The target was 3-deoxy-manno-octulosonate cytidylyltransferase from Gammaproteobacteria.

Target sequence, possibly a single domain: MSFIVIIPARYSSSRLPGKPLVDIGGKPMIQRVYELAEKSKADEVYIATDHNDIIDCCSSFGAKALMTKANTLQEQIELLKFQSY

Starting nanobody (VHH), numbered sequentially along the chain: QVQLQESGGGLVQTGGSLRLSCKASGRTSSIKSTAWSRQAPGKQREFVASISSTGPSTYYSGSVKGRFTVSRDNAKETVYLQMNDLKPEDSAVYYCAAIEPVTGLGTNVYGLYWGRGTQVTVSS

This is the structural model for those sequences.
Amino acid sequence: MSFIVIIPARYSSSRLPGKPLVDIGGKPMIQRVYELAEKSKADEVYIATDHNDIIDCCSSFGAKALMTKANTLQEQIELLKFQSY
Amino acid sequence: QVQLQESGGGLVQTGGSLRLSCKASGRTSSIKSTAWSRQAPGKQREFVASISSTGPSTYYSGSVKGRFTVSRDNAKETVYLQMNDLKPEDSAVYYCAAIEPVTGLGTNVYGLYWGRGTQVTVSS
């Protein structure tokens, strides 16, 4: 009976958007998503990302963000590593 | 909500076979894929095999490919892992995990559920 939430937050292949970092009412978009996910009663909430700017941003609001490999299937397989005991 | 229960583990000799079961209860239609992972003492949990909820798409780690087969019985809400030609390095706690989308958050978000695991011990 274990449940975690994982938020993929990719920096696009273009460097322009940085969509997870876009300001939404005074907070980065990724912070808004994280705060909503915390209400899910998951044991843990993680952010899976491919970019250090997103790691740094998540660190500033206390969220756990980890680098993951890029392939969609391999990304889901990598998500299994977030299982806790 | 999805709850998963693994079963079928045990003690088996090298070269033997076991079949693990992962029984799902709750909203099985929300599951996009089911995966087996395993963890031996002192090692990081590793991927074993997965199967999509809608078809015969299966994936295997290199260490088990050709020896293990993942399958699904939708009528019983059960995913199986048939393990043949077992080796001592296959000894681990095996976990069944379900991956489903979580909607309503404005971006792709995944829920990951897993059970308590079942112990497989392969004697030499």
């Amino acid at each position: 009976m274990s449940f975690i939430v994982i938020i993929p937050a990719r920096y696009s292949s273009s460097r322009l958007p940085g969509k997870p970092l876009v300001d939404i009412g005074g907070k980065p978009m990724i912070q808004r998503v994280y705060e909503l996910a915390e209400k899910s009663k998951a044991d843990e909430v993680y952010i899976a990302t491919d970019h250090n700017d997103i790691i740094d941003c998540c660190s500033s609001f206390g969220a756990k963000a980890l680098m993951t490999k890029a392939n969609t299937l391999q990304e889901q397989i990598e998500l299994l590593k977030f299982q806790s005991y | 909500q999805v709850q998963l229960q693994e079963s079928g583990g045990g003690l088996v000799q090298t070269g033997g076979s076991l079949r693990l079961s992962c029984k799902a209860s709750g909203r099985t239609s929300s599951i996009k894929s089911t995966a087996w992972s395993r963890q031996a003492p002192g090692k990081q949990r590793e991927f074993v095999a997965s199967i999509s909820s809608t078809g015969p798409s299966t994936y295997y780690s290199g260490s088990v490919k050709g020896r293990f087969t993942v399958s699904r019985d939708n009528a019983k809400e059960t995913v199986y892992l048939q393990m043949n030609d077992l080796k001592p390095e296959d000894s681990a706690v095996y976990y069944c995990a379900a991956i489903e989308p979580v909607t309503g958050l404005g971006t792709n978000v995944y829920g990951l559920y897993w059970g308590r695991g079942t112990q497989v011990t392969v004697s030499s």

All structures and effects on binding reported here came from computation, not from experiment.

Once L105P was introduced into CDR3 of the starting design, the nanobody became a weaker binder in the prediction. Leu105 had rested against Leu36 and Ala37 on a target helix, whereas proline touched Val33 and Leu36 and no longer reached Ala37. Leaving Ala37 uncovered may have been costly, as may proline's restriction of the loop backbone. The starting design remained the parent.

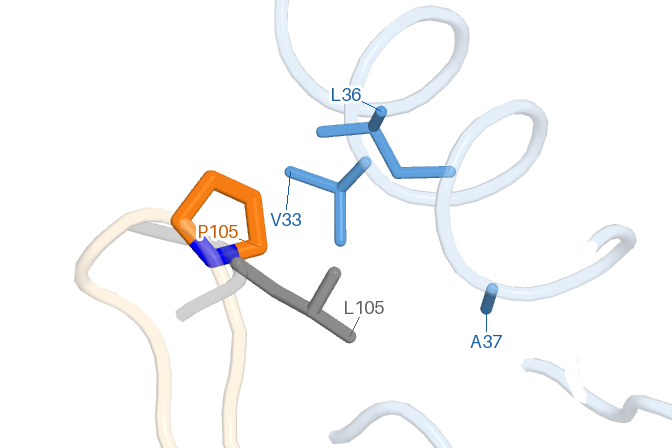
L105P beside target Val33, Leu36 and Ala37, with the old side chain in gray, the new one in orange and target residues in blue. The close-ups each come from a single predicted structure, whose polar contacts are dashed; a bond that most other predictions lack is treated as absent in the text.

The model indicated that G106F, N108L, L112H and Y113R, made together in CDR3, weakened the interface with the target. In the parent, Gly106 had no persistent contact and Asn108 only grazed target Pro8. Leu112 formed a backbone hydrogen bond with target Ile4 and lay against Ile4, Ile6 and Leu80, while Tyr113 met Phe3. The candidate could not be placed reliably on the target and was dropped. Putting more polar residues against these nonpolar side chains was a plausible cause, although no single mutation could be blamed.

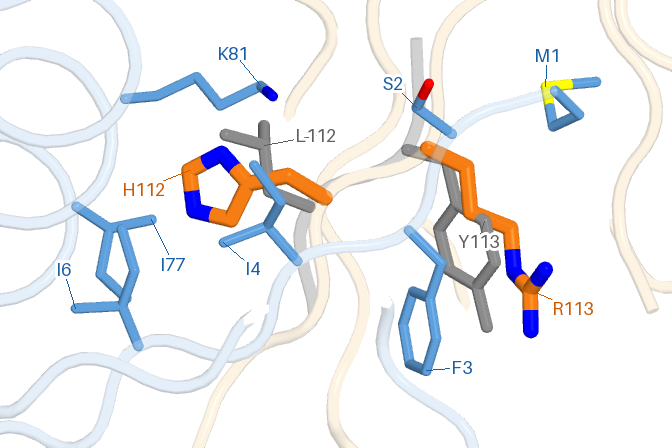
L112H and Y113R near target residues including Phe3, Ile4 and Ile6.

If L105Y were made, binding would probably be about the same. Tyrosine kept leucine's contacts with target Leu36 and Ala37 and extended to Val33. The helix surface evidently had room for an aromatic ring, but the wider coverage brought no clear predicted benefit, and the parent was retained.

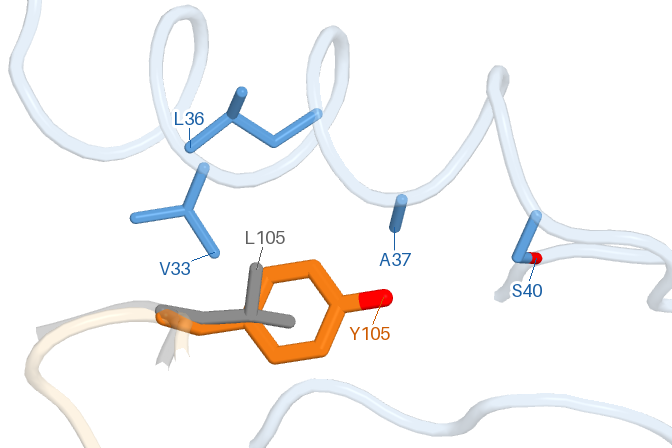
L105Y with target Val33, Leu36, Ala37 and Ser40.

Predicted affinity following Y113V turned out lower. Tyr113 in CDR3 had lain against Phe3 on the target's N-terminal strand, and with valine the model found no dependable binding arrangement. A short, branched side chain probably could not replace the broad contact between aromatic rings. The mutation was not kept.

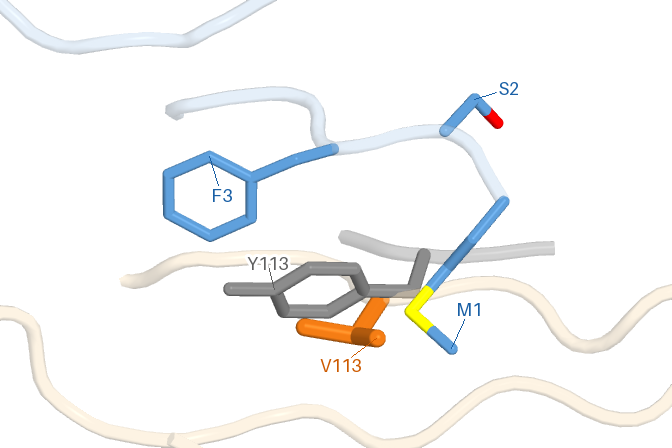
Y113V with target Met1, Ser2 and Phe3.

The takeaway for L105F was that modelled binding held steady. Like tyrosine, phenylalanine added target Val33 to the existing contacts with Leu36 and Ala37. The similar results suggested that the tyrosine hydroxyl mattered little and that extra bulk here offered no advantage. The parent again stood.

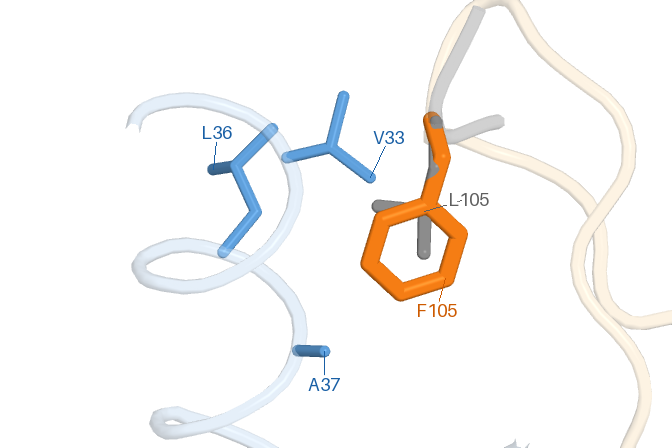
L105F against target Val33, Leu36 and Ala37.

Once A97G, L105I, T107N and L112I were introduced together into CDR3, the nanobody was predicted to bind neither more tightly nor more weakly. Gly97 gave up alanine's marginal contacts with target Leu80 and Gln83, Ile105 kept only Ala37, and Asn107 left Val33 and merely brushed Pro8. Ile112 preserved the backbone hydrogen bond to target Ile4 and the contacts with Ile6 and Leu80, but no longer nestled against Ile4.

Elsewhere in the binder, Trp114 gained target Leu80, Ser37 lost its hydrogen bond to Gln83, and Tyr110 lost Pro8 and Leu79. The contacts did not explain why so much loss was tolerated. None of these mutations was carried forward.

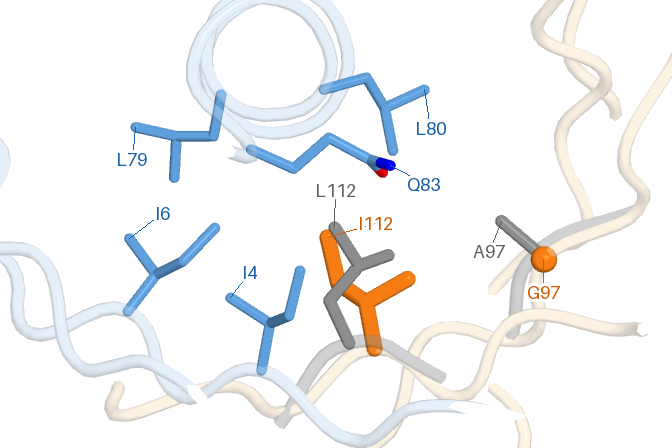
L112I and A97G with target Ile4, Ile6, Leu79, Leu80 and Gln83.

According to the model, G104I strengthened the interface with the target. Gly104 in CDR3 had made no lasting contact, whereas isoleucine covered Val33, Leu36 and Ala37 on the target helix. Binder Leu105 gained target Arg32 and Val33, and Tyr110 gained Glu75. Placing a branched hydrocarbon side chain on this nonpolar patch apparently outweighed the loss of the binder's Ser37 hydrogen bond to Gln83 and of Trp114's side-chain contacts with Ser2 and Ile4. This candidate became the parent.

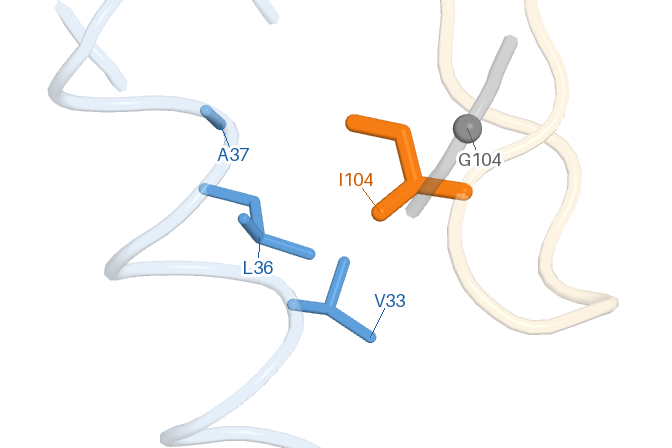
G104I against target Val33, Leu36 and Ala37, with the previous binder superimposed on the new pose.

If L112E were made, binding would probably be severely compromised. Leu112 in the parent paired its backbone with target Ile4 and set its side chain against Ile6, but the glutamate candidate yielded no trustworthy complex. A carboxylate in these hydrophobic surroundings would have to shed water without a compensating partner, which likely accounted for the large predicted loss. Leucine was retained.

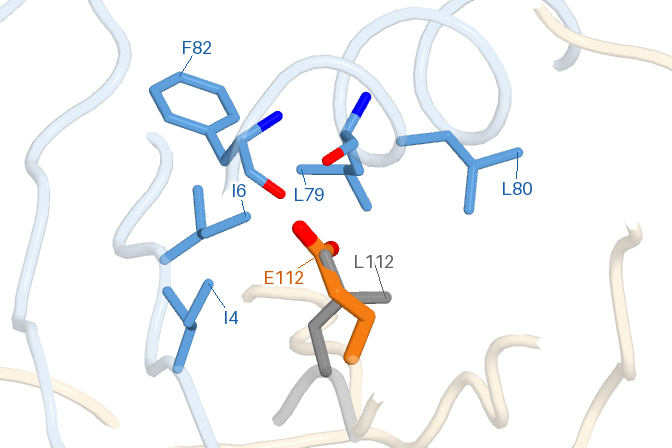
L112E, superimposed on the parent's pose, among target Ile4, Ile6, Leu79, Leu80 and Phe82.

Computed affinity following V109A turned out higher. Alanine at this CDR3 position maintained valine's contact with Ile7 on the target strand, and binder Ile99 gained a contact with target Leu79. A methyl group appeared sufficient here, and trimming the side chain may have let the loop settle more closely. The candidate, carrying G104I and V109A, became the parent.

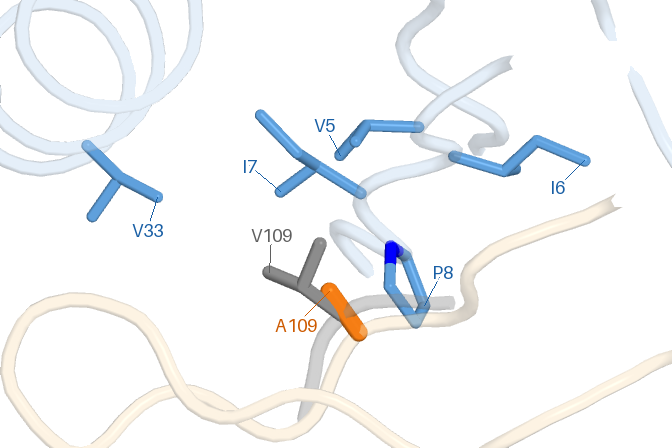
V109A with target Val5, Ile6, Ile7, Pro8 and Val33.

For K32R in CDR1 combined with I104W, L105F and G111R in CDR3, the takeaway was that predicted binding deteriorated. Binder residue 32 stayed unengaged. Trp104 added target Val5 to isoleucine's contacts, Phe105 kept leucine's contacts with target Arg32, Val33 and Leu36, and Arg111 leaned on Phe3, which glycine had only skimmed.

Although binder Leu112 gained target Leu80, Ile99 lost Leu79, and the hydrogen bonds from Tyr110 to Glu75 and from Trp114 to the Phe82 backbone disappeared. The added bulk may have displaced the loop, but the individual effects could not be separated. The candidate was discarded.

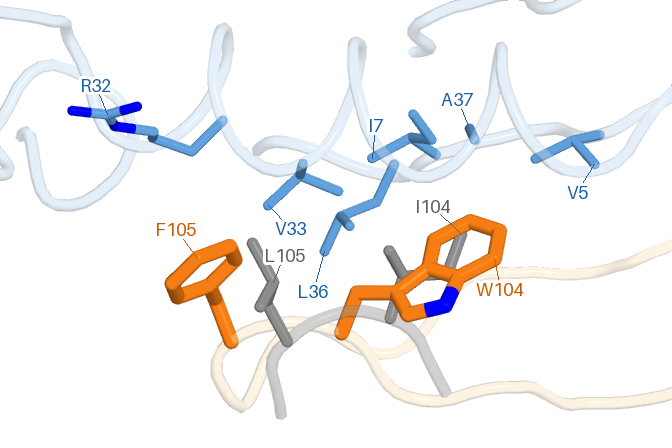
I104W and L105F with target Val5, Ile7, Arg32, Val33, Leu36 and Ala37.

Once I99L was introduced alone, the nanobody became a weaker binder in the model. Ile99 in CDR3 had touched both Gln76 and Leu79 on a target helix, and leucine kept only Leu79. In the binder framework, Arg45 and Trp114 lost their hydrogen bonds to Gln83 and the Phe82 backbone, respectively, and Arg116 lost Met1. Because the two isomers are similarly hydrophobic, the result pointed to a poorer fit with this parent's neighboring residues. The parent was unchanged.

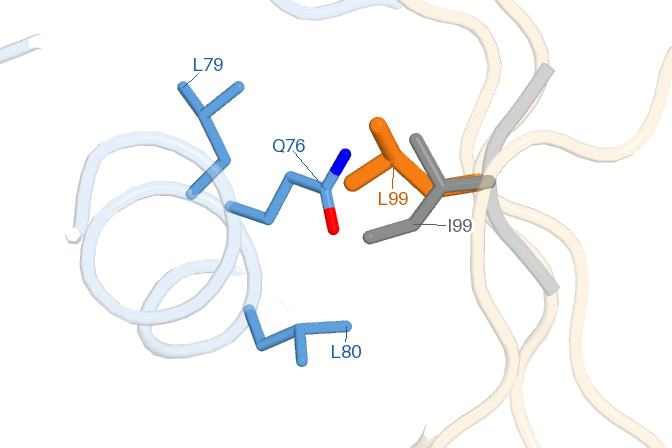
I99L beside target Gln76, Leu79 and Leu80.

The model indicated that A109M weakened the interface. Methionine kept alanine's contact with target Ile7 and reached Val5, but binder Ile104 lost target Val33, and Leu105 lost both Arg32 and Val33. The longer side chain seemed to push the neighboring part of CDR3 off the helix. Together with the valine result, this suggested a preference for a small residue at position 109, and alanine stayed.

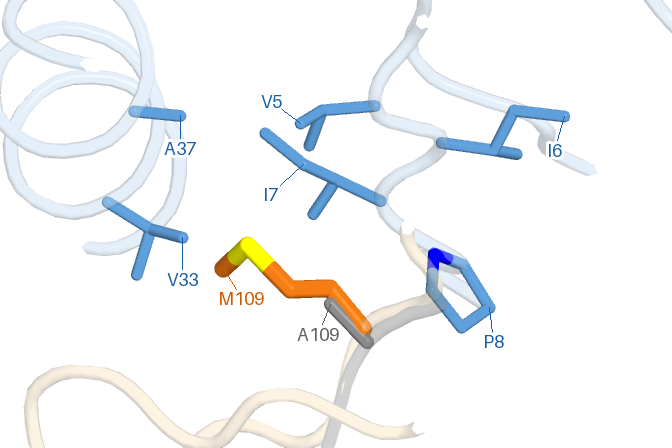
A109M with target Val5, Ile6, Ile7, Pro8, Val33 and Ala37.

If K32Q and S33I in CDR1 were made together with I99L and L105G in CDR3, binding would probably be improved. Binder Gln32 formed a hydrogen bond with target Gln76, where lysine had been unengaged, and Ile33 replaced serine's hydrogen bond to Gln76 with close side-chain packing. Leu99 this time retained both Gln76 and Leu79. Gly105 gave up leucine's contacts with target Arg32 and Val33 and only grazed Leu36. Elsewhere, binder Leu112 gained Leu80, and Tyr110 lost its hydrogen bond to Glu75.

The combined polar and nonpolar contacts around Gln76 may have driven the gain, and Ile104 may have made a side chain at position 105 dispensable. No mutation could be credited individually, particularly as I99L alone had been unfavorable. All four were carried forward in the new parent.

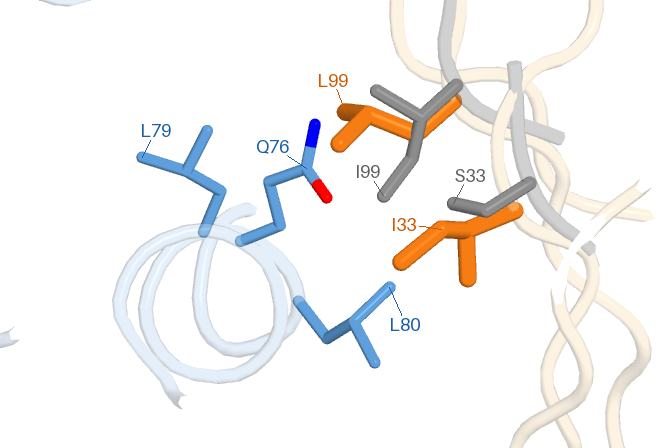
I99L and S33I with target Gln76, Leu79 and Leu80.

Predicted affinity following Y59L turned out essentially unchanged. Tyr59 in CDR2 had contacted target Ile77, and leucine did the same. A nonpolar surface seemed to be enough here, with no evident need for the ring or its hydroxyl. The parent kept its tyrosine.

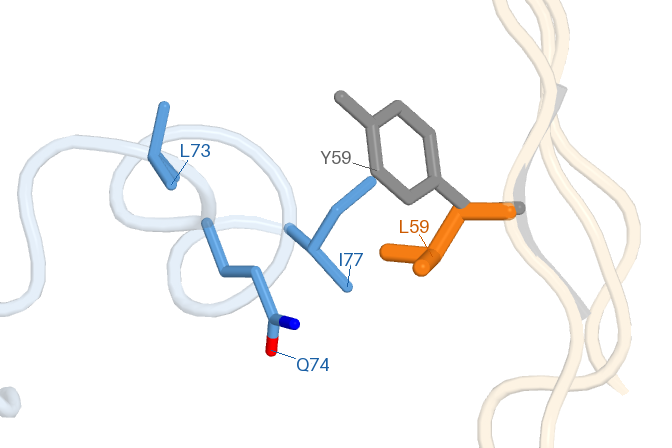
Y59L near target Leu73, Gln74 and Ile77.

The takeaway for T107F was that computed binding stayed level. Phenylalanine at this CDR3 position preserved threonine's contact with target Val33 and added Met29, while binder Ile104 gained Val5. The contacts did not reveal why the additional hydrophobic coverage brought no clear gain. The mutation was not adopted.

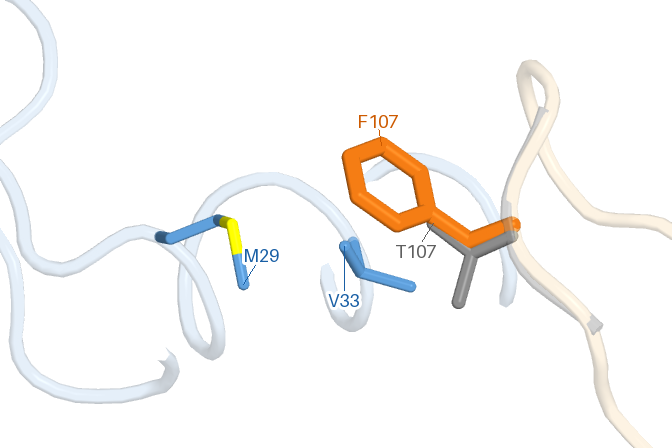
T107F with target Met29 and Val33.

Once L112T was introduced, the nanobody was predicted to become a much weaker binder. Threonine kept the backbone pairing with target Ile4 and added a side-chain hydrogen bond to that residue's backbone. However, it lost leucine's contacts with Ile6, Leu80 and Phe82, and binder Arg116 lost Met1. In line with the glutamate result, this site appeared to need a sizeable hydrophobic side chain, for which a hydrogen bond was no substitute. The parent was retained.

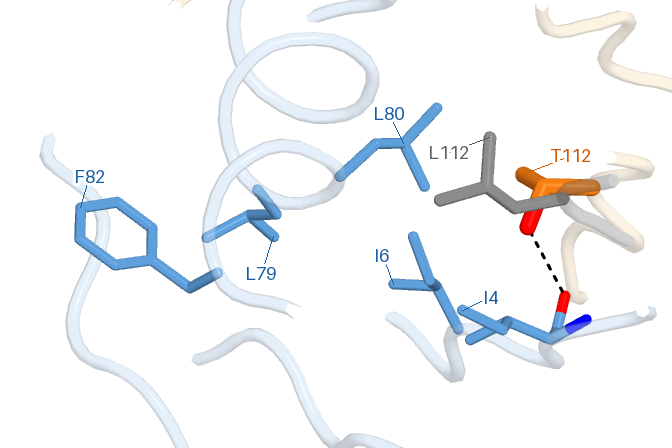
L112T among target Ile4, Ile6, Leu79, Leu80 and Phe82.

The best design overall carried K32Q, S33I, I99L, G104I, L105G and V109A. It was predicted to bind far better than the starting nanobody, and its interface was modelled with confidence.

Final sequence: QVQLQESGGGLVQTGGSLRLSCKASGRTSSIQITAWSRQAPGKQREFVASISSTGPSTYYSGSVKGRFTVSRDNAKETVYLQMNDLKPEDSAVYYCAALEPVTIGGTNAYGLYWGRGTQVTVSS

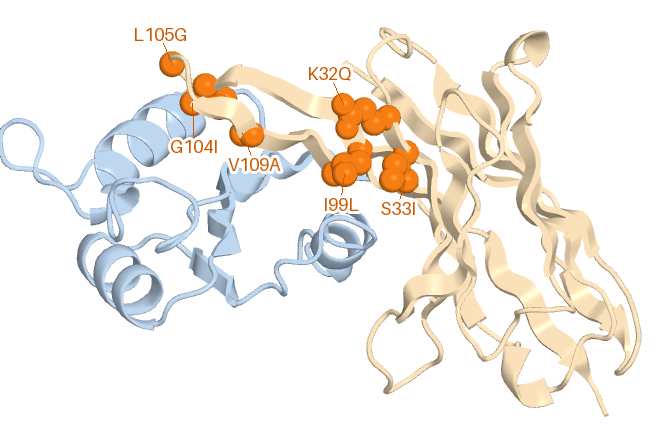
The final complex, with the target in pale blue, the binder in pale orange and the side chains that differ from the start as orange spheres.

Overall, the predictions favored a binder that ran along the target's N-terminal strand, with Tyr110, Leu112 and Trp114 forming backbone hydrogen bonds to target Ile6, Ile4 and Ser2, respectively. Binder position 112 was especially sensitive and called for a large aliphatic side chain against Ile6, Leu80 and Phe82. Position 113 favored tyrosine over valine against target Phe3, and position 109 did best with alanine.

On the target helices, the model favored isoleucine at binder position 104 to cover Val33, Leu36 and Ala37. It also favored Gln32, Ile33 and Leu99 around target Gln76, though only as a set that included Gly105. Binder Phe47 and Ala35 supplied further nonpolar contact with Leu80, Arg45 hydrogen-bonded to Gln83, and either tyrosine or leucine served at position 59 against Ile77.

The predictions argued against charged or small polar residues at binder position 112, a long side chain at 109, proline at 105 and leucine at 99 without its accompanying mutations. Aromatic rings at 105 or 107 widened the contact without improving predicted binding.